# Shaping a minibinder for thioredoxin peroxidase

The target is thioredoxin peroxidase from leotiomyceta: MSEATLTACGIPITYNASTEWANKKVVIFSLPGAFTPTCSASHLPGYIAKLPALREKGVDVVATIAYNDPFVMSAWGKANGIHNEDILFLSDSDLAFSKLFGWTAGERTGRYALIIDNGKIVYAEKEPGREVTVSGAEAVLSKL

The starting minibinder has 64 residues: SLRERARLYDVMGELIIQFHERNGIMLDEDEVDELIELARQETNVDELLRRARRRMARYLEENQ

Here is the predicted structure of the unmutated complex.
């Protein structure tokens, strides 16, 4: 986990997961692409709806990642009404983060979810198919 | 500039969301990629809108 970085748009900000989140409870959900059907209709909306429940469970950071560049990720967040850091929209455009787990889908990020508690992975599940099941907000909440 | 590029992506994002809401169908992954590429390449909001809307109209014809 230590060397991969994720990027955010607006101001070029690089997130190094090992340093930025070392003392935090973090939920990350990865999806194949911003604005795409399942991501827009199911995956992201599920986390938006469950954000209060995630915070109640002590989650400090909720972040989504995709292979898109940081500007596309920022636009996706804004288009979904997220104008603050309620959910971070981060780019894994070089796939370095997803490759740490072997969870890419061709040239895209795979669909998966992680819970990282003070730098320790306590949940890591990749979708076997195209649907949102083990990577969804409900699945993540059941493990908190 | 980076700000102008960010604005073009914002405009494209709004168009994509509006398309989904208005038509009850979703653009597939390939078409989303093409529209995002348009937003990456264009320098003029009016031209982006014209080209994006043309692609969206074609998509509706082919997927209805």
């Amino acid at each position: 986990m230590s060397e991969a970085t994720l990027t955010a748009c607006g101001i070029p900000i690089t997130y190094n997961a090992s340093t930025e989140w070392a003392n935090k409870k973090v939920v990350i959900f990865s999806l194949p692409g911003a604005f795409t059907p399942t991501c827009s209709a199911s995956h992201l909306p599920g986390y938006i709806a469950k954000l209060p429940a995630l915070r109640e469970k002590g989650v400090d950071v909720v972040a989504t990642i995709a292979y898109n560049d940081p500007f596309v990720m920022s636009a996706w967040g804004k288009a979904n009404g997220i104008h603050n850091e309620d959910i971070l929209f981060l780019s894994d455009s070089d796939l370095a983060f997803s490759k740490l787990f072997g969870w890419t889908a061709g040239e895209r990020t795979g669909r998966y979810a992680l819970i990282i508690d003070n730098g320790k992975i306590v949940y890591a599940e990749k979708e076997p198919g195209r649907e949102v099941t083990v990577s969804g907000a409900e699945a993540v909440l059941s493990k908190l | 500039s980076l700000r102008e590029r960010a604005r073009l992506y914002d405009v494209m994002g709004e168009l994509i969301i509006q398309f989904h809401e208005r038509n009850g169908i979703m653009l597939d992954e390939d078409e989303v990629d093409e529209l995002i590429e348009l937003a990456r390449q264009e320098t003029n909001v009016d031209e982006l809108l014209r080209r994006a809307r043309r692609r969206m109209a074609r998509y509706l014809e082919e997927n209805q």

All structures and binding effects here are predicted by computer, not measured in a laboratory.

## The binder's contact face

D10E: keep or toss? Toss; predicted binding worsens. The binder's D10, in helix 1, forms a salt bridge with the target's K78. Glutamate keeps the charge but adds a carbon, and the mutant cannot be placed reliably on the target, which suggests that reach matters here.

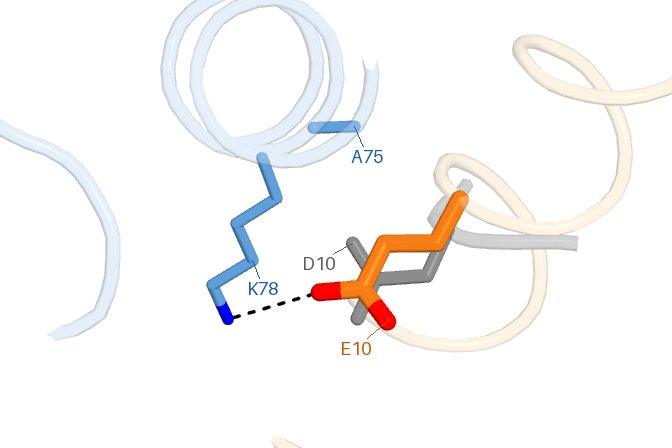
D10E beside the target's A75 and K78, with the old side chain gray, the new one orange and target residues blue. Throughout, dashed lines are the polar contacts of just the one model drawn; a bond that most other predictions lack is treated as absent in the text.

If the binder carried I36M, would it bind more strongly? No, predicted binding stays about the same. In helix 2, I36 rests against the target's V72, while methionine also reaches F35. Elsewhere, the binder's D10 gains packing against target K78, but Y9 loses its hydrogen bond to target D69 and V32 loses contact with target T36. These changes may cancel, and the starting design remains the running best.

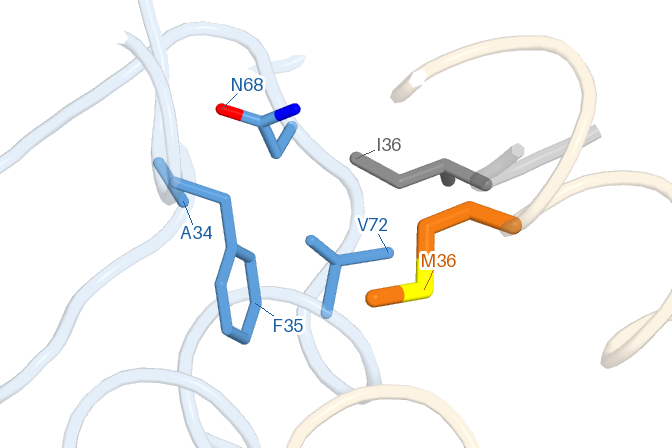
I36M with the target's A34, F35, N68 and V72.

Is binding diminished in the M26Y mutant? No, it is predicted to be enhanced. The binder's loop methionine lies against the target's P37 and A41, and tyrosine covers S40 as well, so the broad ring probably fits this helical patch better. The binder's D10 also settles against target K78, although Y9 loses its hydrogen bond to target D69. M26Y is carried forward.

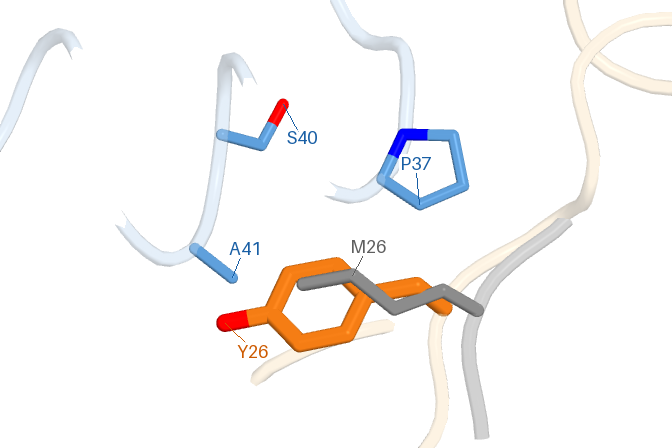
M26Y with the target's P37, S40 and A41.

Is R5E+E14M likely to make the binder stickier? No, it is modelled as less sticky than the running best. In helix 1, E5 grazes the target's F71 where arginine has no steady partner, and M14 turns a faint contact with target A79 into packing. However, the binder's I17 loses contact with target F35. Neither substitution can be blamed alone, and both are dropped.

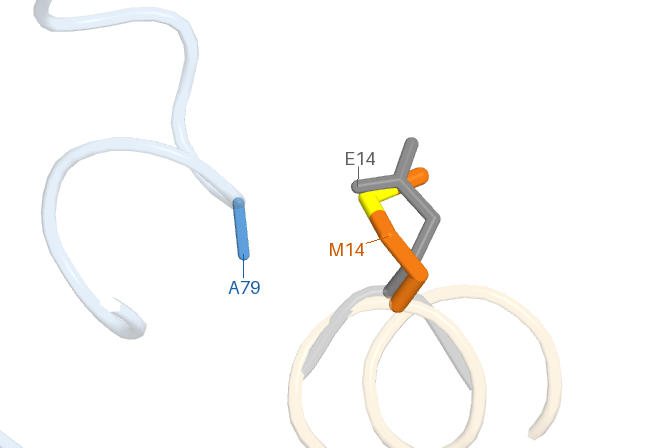
E14M with the target's A79.

## Around the target's F35

Consider I16M. Does it raise, lower or preserve binding? It lowers predicted binding. Both side chains reach from helix 1 to the target's F35, but the binder's D10 loses its packing against target K78. Branched isoleucine may give the aromatic ring a firmer surface than flexible methionine does, and I16 stays.

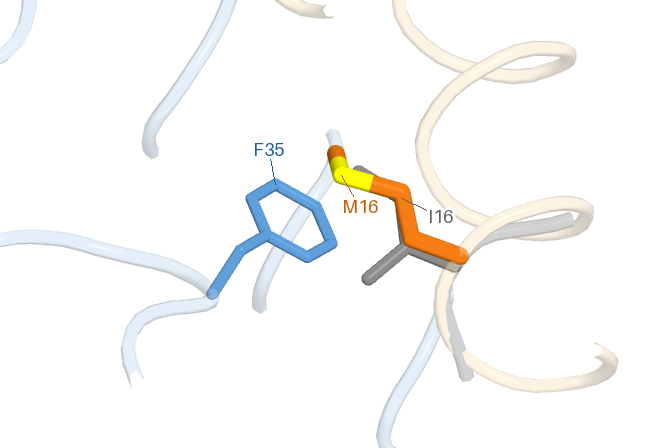
I16M with the target's F35.

Which word fits I16V+D33E+I36V: beneficial, detrimental or neutral? Detrimental, by prediction. The binder's V16 and V36 still meet the target's F35 and V72, respectively. In helix 2, E33 keeps the salt bridge to target R108 and adds a hydrogen bond to Y67, but the binder's I17 comes away from target F35. Trimming two hydrophobic side chains may cost more than that bond returns, though their effects cannot be separated. None is kept.

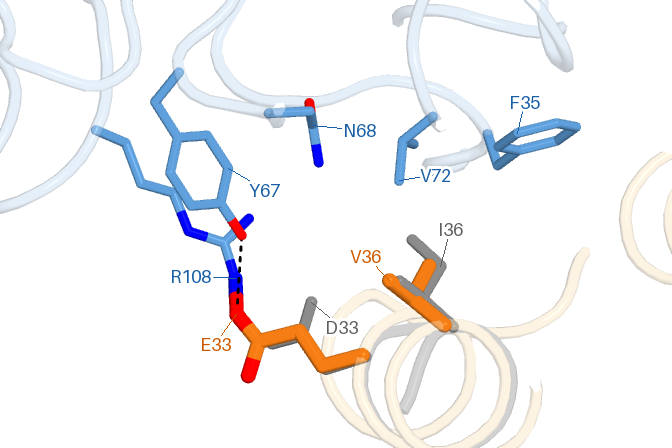
D33E+I36V with the target's F35, Y67, N68, V72 and R108.

Should we keep or toss H20Q? Toss it; computed binding worsens. H20 in helix 1 brushes the target's F35 and S40, whereas glutamine brushes only F35, and the binder's I17 loses its own contact with F35. The histidine ring may help seat its neighbors.

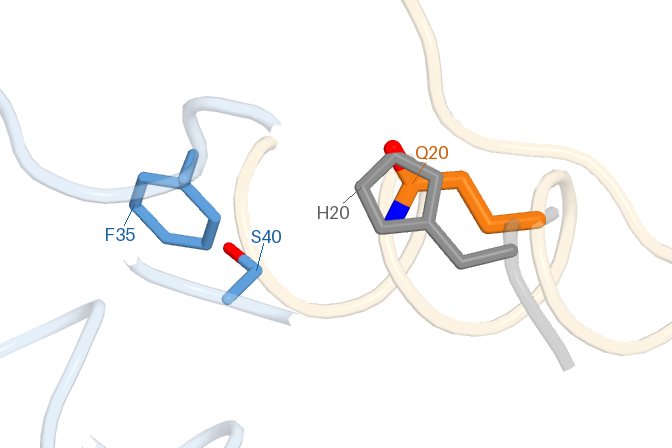
H20Q with the target's F35 and S40.

## Helix 1 and the loop that follows

Would binding get stronger with D10Y? No, it is predicted to weaken greatly. The binder's D10 both lies against the target's K78 and pairs with its charge. Tyrosine is bulky and neutral, and no dependable bound arrangement emerges. Together with D10E, this points to a need for a short acidic side chain, so D10 stays.

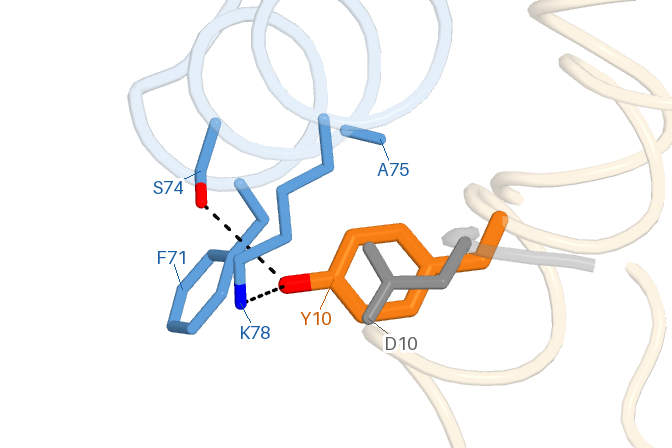
D10Y with the target's F71, S74, A75 and K78.

Is binding diminished in the Y9H+L27P mutant? Yes, the prediction falls sharply. In the running best, Y9 in helix 1 leans on the target's F71 and V72, and L27 in the loop grazes target P37. The mutant shrinks a ring and constrains the loop backbone, but its placement is too uncertain to show which matters. The pair is dropped.

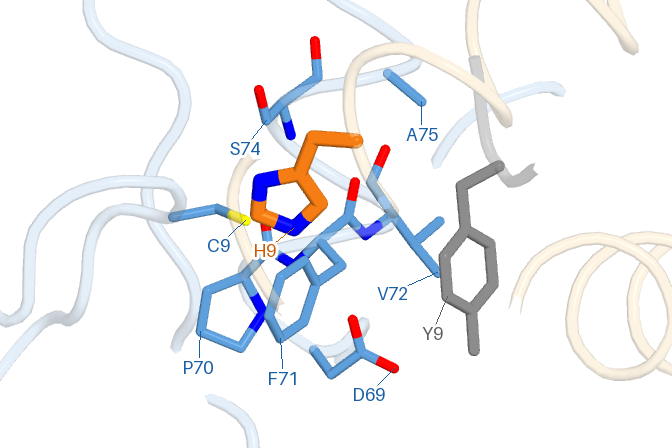
Y9H, laid onto the earlier design's pose, with target residues including D69, F71 and V72.

Is Y26N likely to make the binder stickier? No, it is expected to be less sticky. The binder's Y26 spans the target's P37, S40 and A41, and with asparagine no clear binding position is found. A small polar amide probably cannot replace the ring's surface, so tyrosine stays.

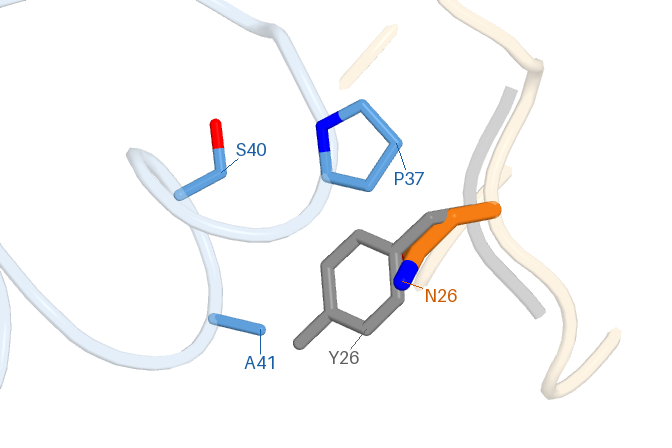
Y26N with the target's P37, S40 and A41.

Take D10M+G13K. Does it raise, lower or preserve binding? It lowers modelled binding by a wide margin. Methionine removes the charge that pairs with the target's K78, while lysine puts a long side chain where the binder's G13 just meets target F35 and A79. Lost charge pairing and crowding are both plausible, but there is no trustworthy complex to inspect. Both substitutions are discarded.

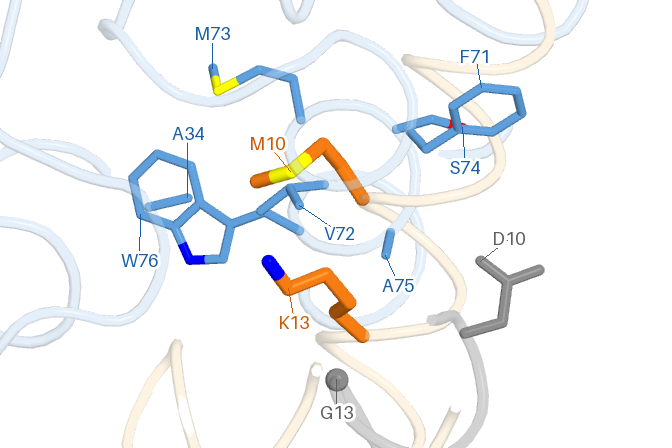
D10M+G13K, laid onto the earlier design's pose, with target residues including A34, F71, A75 and W76.

Would you call Y26L beneficial, detrimental or neutral? Detrimental to predicted binding. Leucine in the binder's loop keeps contact with the target's P37 but gives up S40 and A41. Being hydrophobic is apparently not enough without tyrosine's breadth, and Y26 is retained.

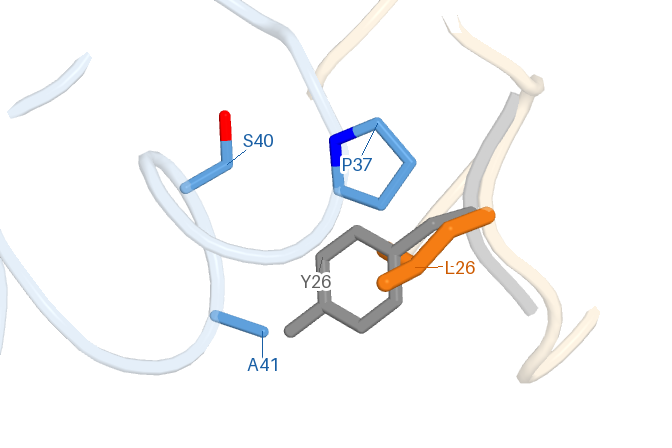
Y26L with the target's P37, S40 and A41.

H20P+L27P: keep or toss? Toss; predicted binding worsens. The binder's H20 lightly touches the target's F35 and S40, as L27 does target P37, and the mutant has no well-defined position on the target. Proline lacks a backbone hydrogen-bond donor and restricts rotation, so it could distort helix 1, the loop or both.

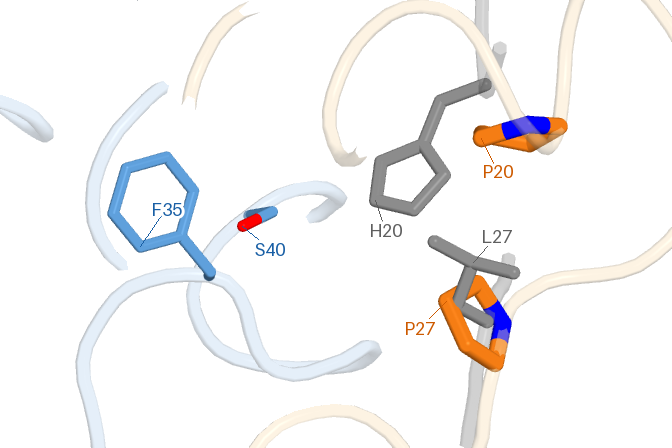
H20P+L27P with the target's F35 and S40.

If the binder carried Y9F+L27K, would it hold on more tightly? No, computed binding is much weaker. Phenylalanine keeps the ring that Y9 presents to the target's F71 and V72 but lacks the hydroxyl, and lysine brings a charge to the position beside target P37. With no reliable model of the complex, the cause stays open. Neither is kept.

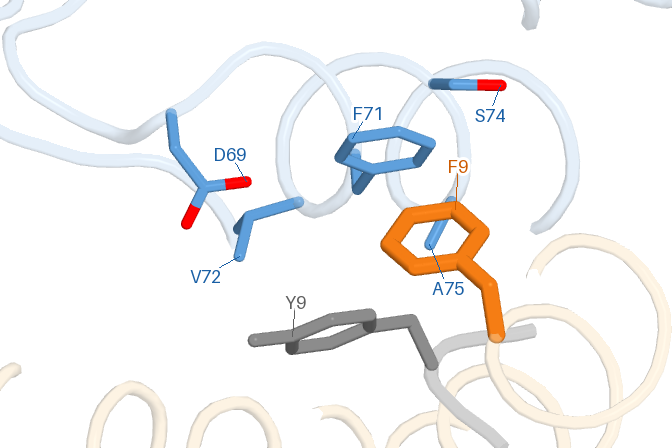
Y9F with the target's D69, F71, V72, S74 and A75.

## The helices and the rim of the interface

Is binding diminished in the I17V+E29K+I36D mutant? Yes, it is predicted to be greatly diminished. In the running best, I17 contacts the target's F35 and A79, E29 meets target T36, and I36 meets target V72. Aspartate beside nonpolar V72 may be costly, as may lysine near the target's positive R108. The mutant cannot be placed with confidence, however, and no substitution is isolated. It is set aside.

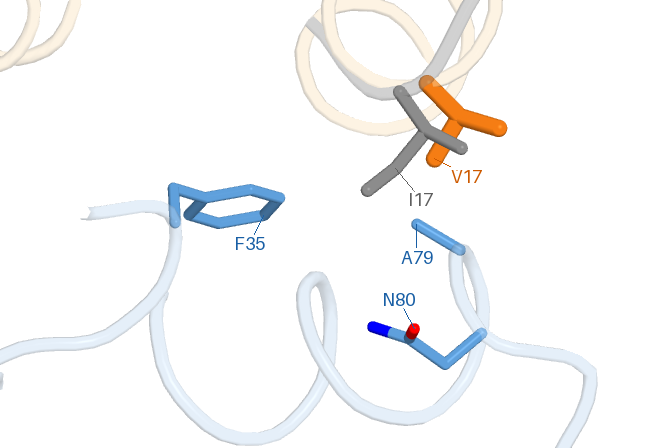
I17V, laid onto the earlier design's pose, with the target's F35, A79 and N80.

Is R5E+E47G+L49R likely to make the binder stickier? Yes, it is modelled as stickier. E5 gains a light touch on the target's F71, while positions 47 and 49 in helix 3 have no steady target contact before or after. The target's F35 gains the binder's M12 as a partner and loses I17. These contacts do not clearly explain the gain, and R5E also appears in a losing mutant with E14M. All three enter the running best together.

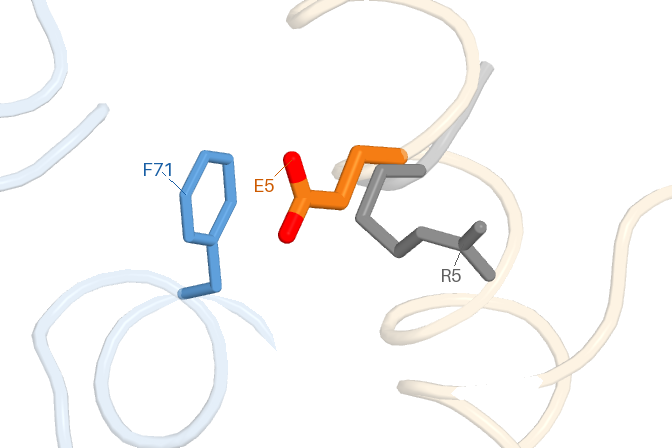
R5E with the target's F71.

Consider Y9H+I17V. Does it raise, lower or preserve binding? It raises predicted binding greatly. Both helix 1 side chains shrink but keep their partners: the target's F71 and V72 for H9, and target A79 for V17. The helix may sit more comfortably, though the unchanged contacts offer no explanation. Each substitution appears earlier in a much poorer mutant, so the surrounding sequence seems to matter. The pair is carried forward.

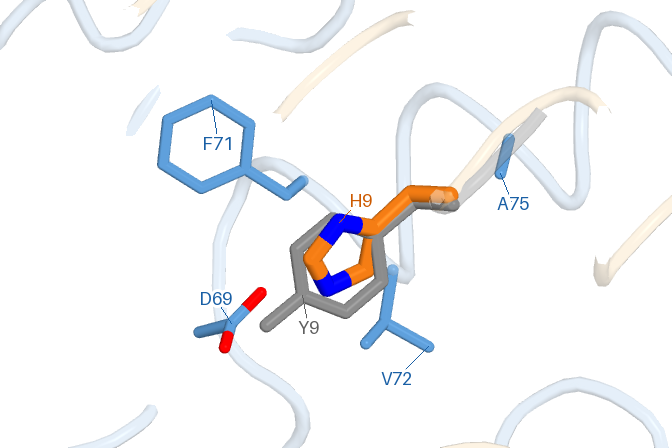
Y9H with the target's D69, F71, V72 and A75.

Is E14M+L27P+D28S beneficial, detrimental or neutral? Strongly detrimental, by prediction. The binder's E14 only grazes the target's A79, and its loop residues L27 and D28 graze target P37, yet the mutant has no convincing bound arrangement. Every mutant containing L27P fares worse, hinting that loop shape matters, although it is never tested alone. All three are dropped.

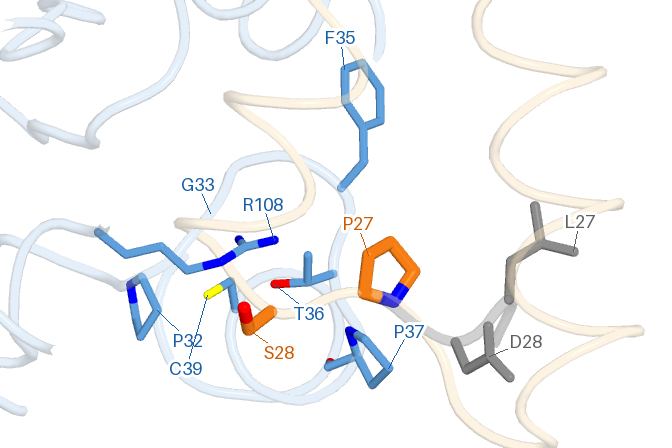
L27P+D28S, laid onto the earlier design's pose, with target residues including F35, T36, P37 and R108.

H20Q, now on the present running best: keep or toss? Toss; modelled binding worsens greatly. Glutamine again loses the light contact with the target's S40. The binder's V17 gains contact with target F35 and D33 gains a hydrogen bond to target Y67, but M12 leaves target F35 and V32 leaves target T36. As before, H20 seems to support the packing around it.

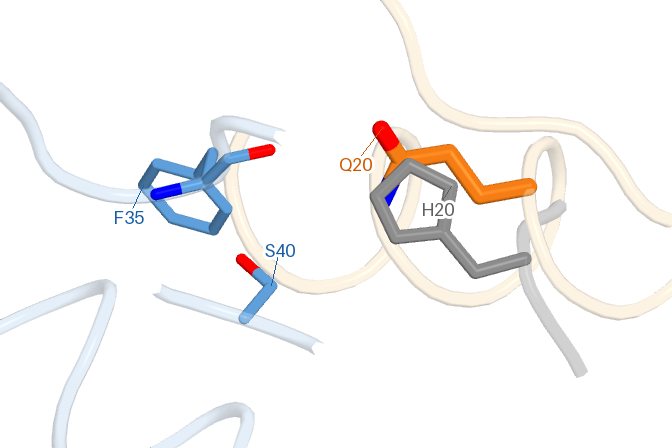
H20Q with the target's F35 and S40.

## The whole interface

The best design overall carries R5E+Y9H+I17V+M26Y+E47G+L49R: SLREEARLHDVMGELIVQFHERNGIYLDEDEVDELIELARQETNVDGLRRRARRRMARYLEENQ

It is predicted to bind far better than the starting design, and its interface is modelled with confidence.

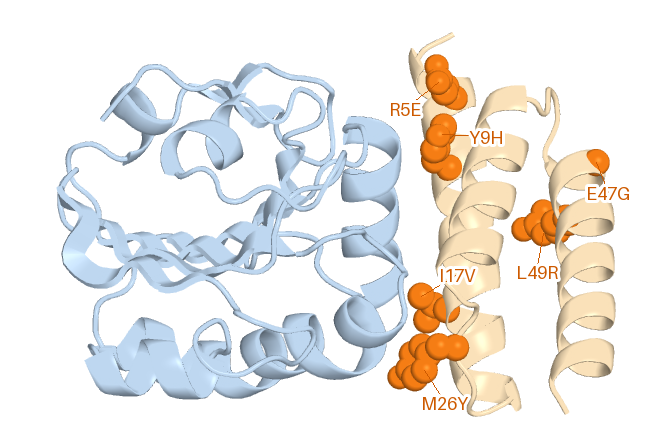
The final complex, with the target pale blue, the binder pale orange and side chains that differ from the start as orange spheres.

What does this target want from a binder? The predictions favor close packing over its nonpolar surface. The target's F35 is covered by the binder's hydrophobic M12, I16 and V32, and target A79 by V17. The target's F71 meets the binder's E5, A6 and H9, while target V72 meets H9 and I36. The smaller H9 and V17 are favored as a pair. At binder position 26, a broad tyrosine ring across the target's P37, S40 and A41 does better than methionine, leucine or asparagine.

The predictions also favor complementary charges around that packing: a short aspartate at binder position 10 for the target's K78, acidic E29 and D33 for target R108, and the binder's R40 for target D69.

They disfavor lengthening or neutralizing the binder's D10, putting methionine at 16, and trading H20 for glutamine, however light its contacts look. On evidence from combined substitutions only, they also argue against proline at 20 or 27, lysine at 13, 27 or 29, and aspartate at 36.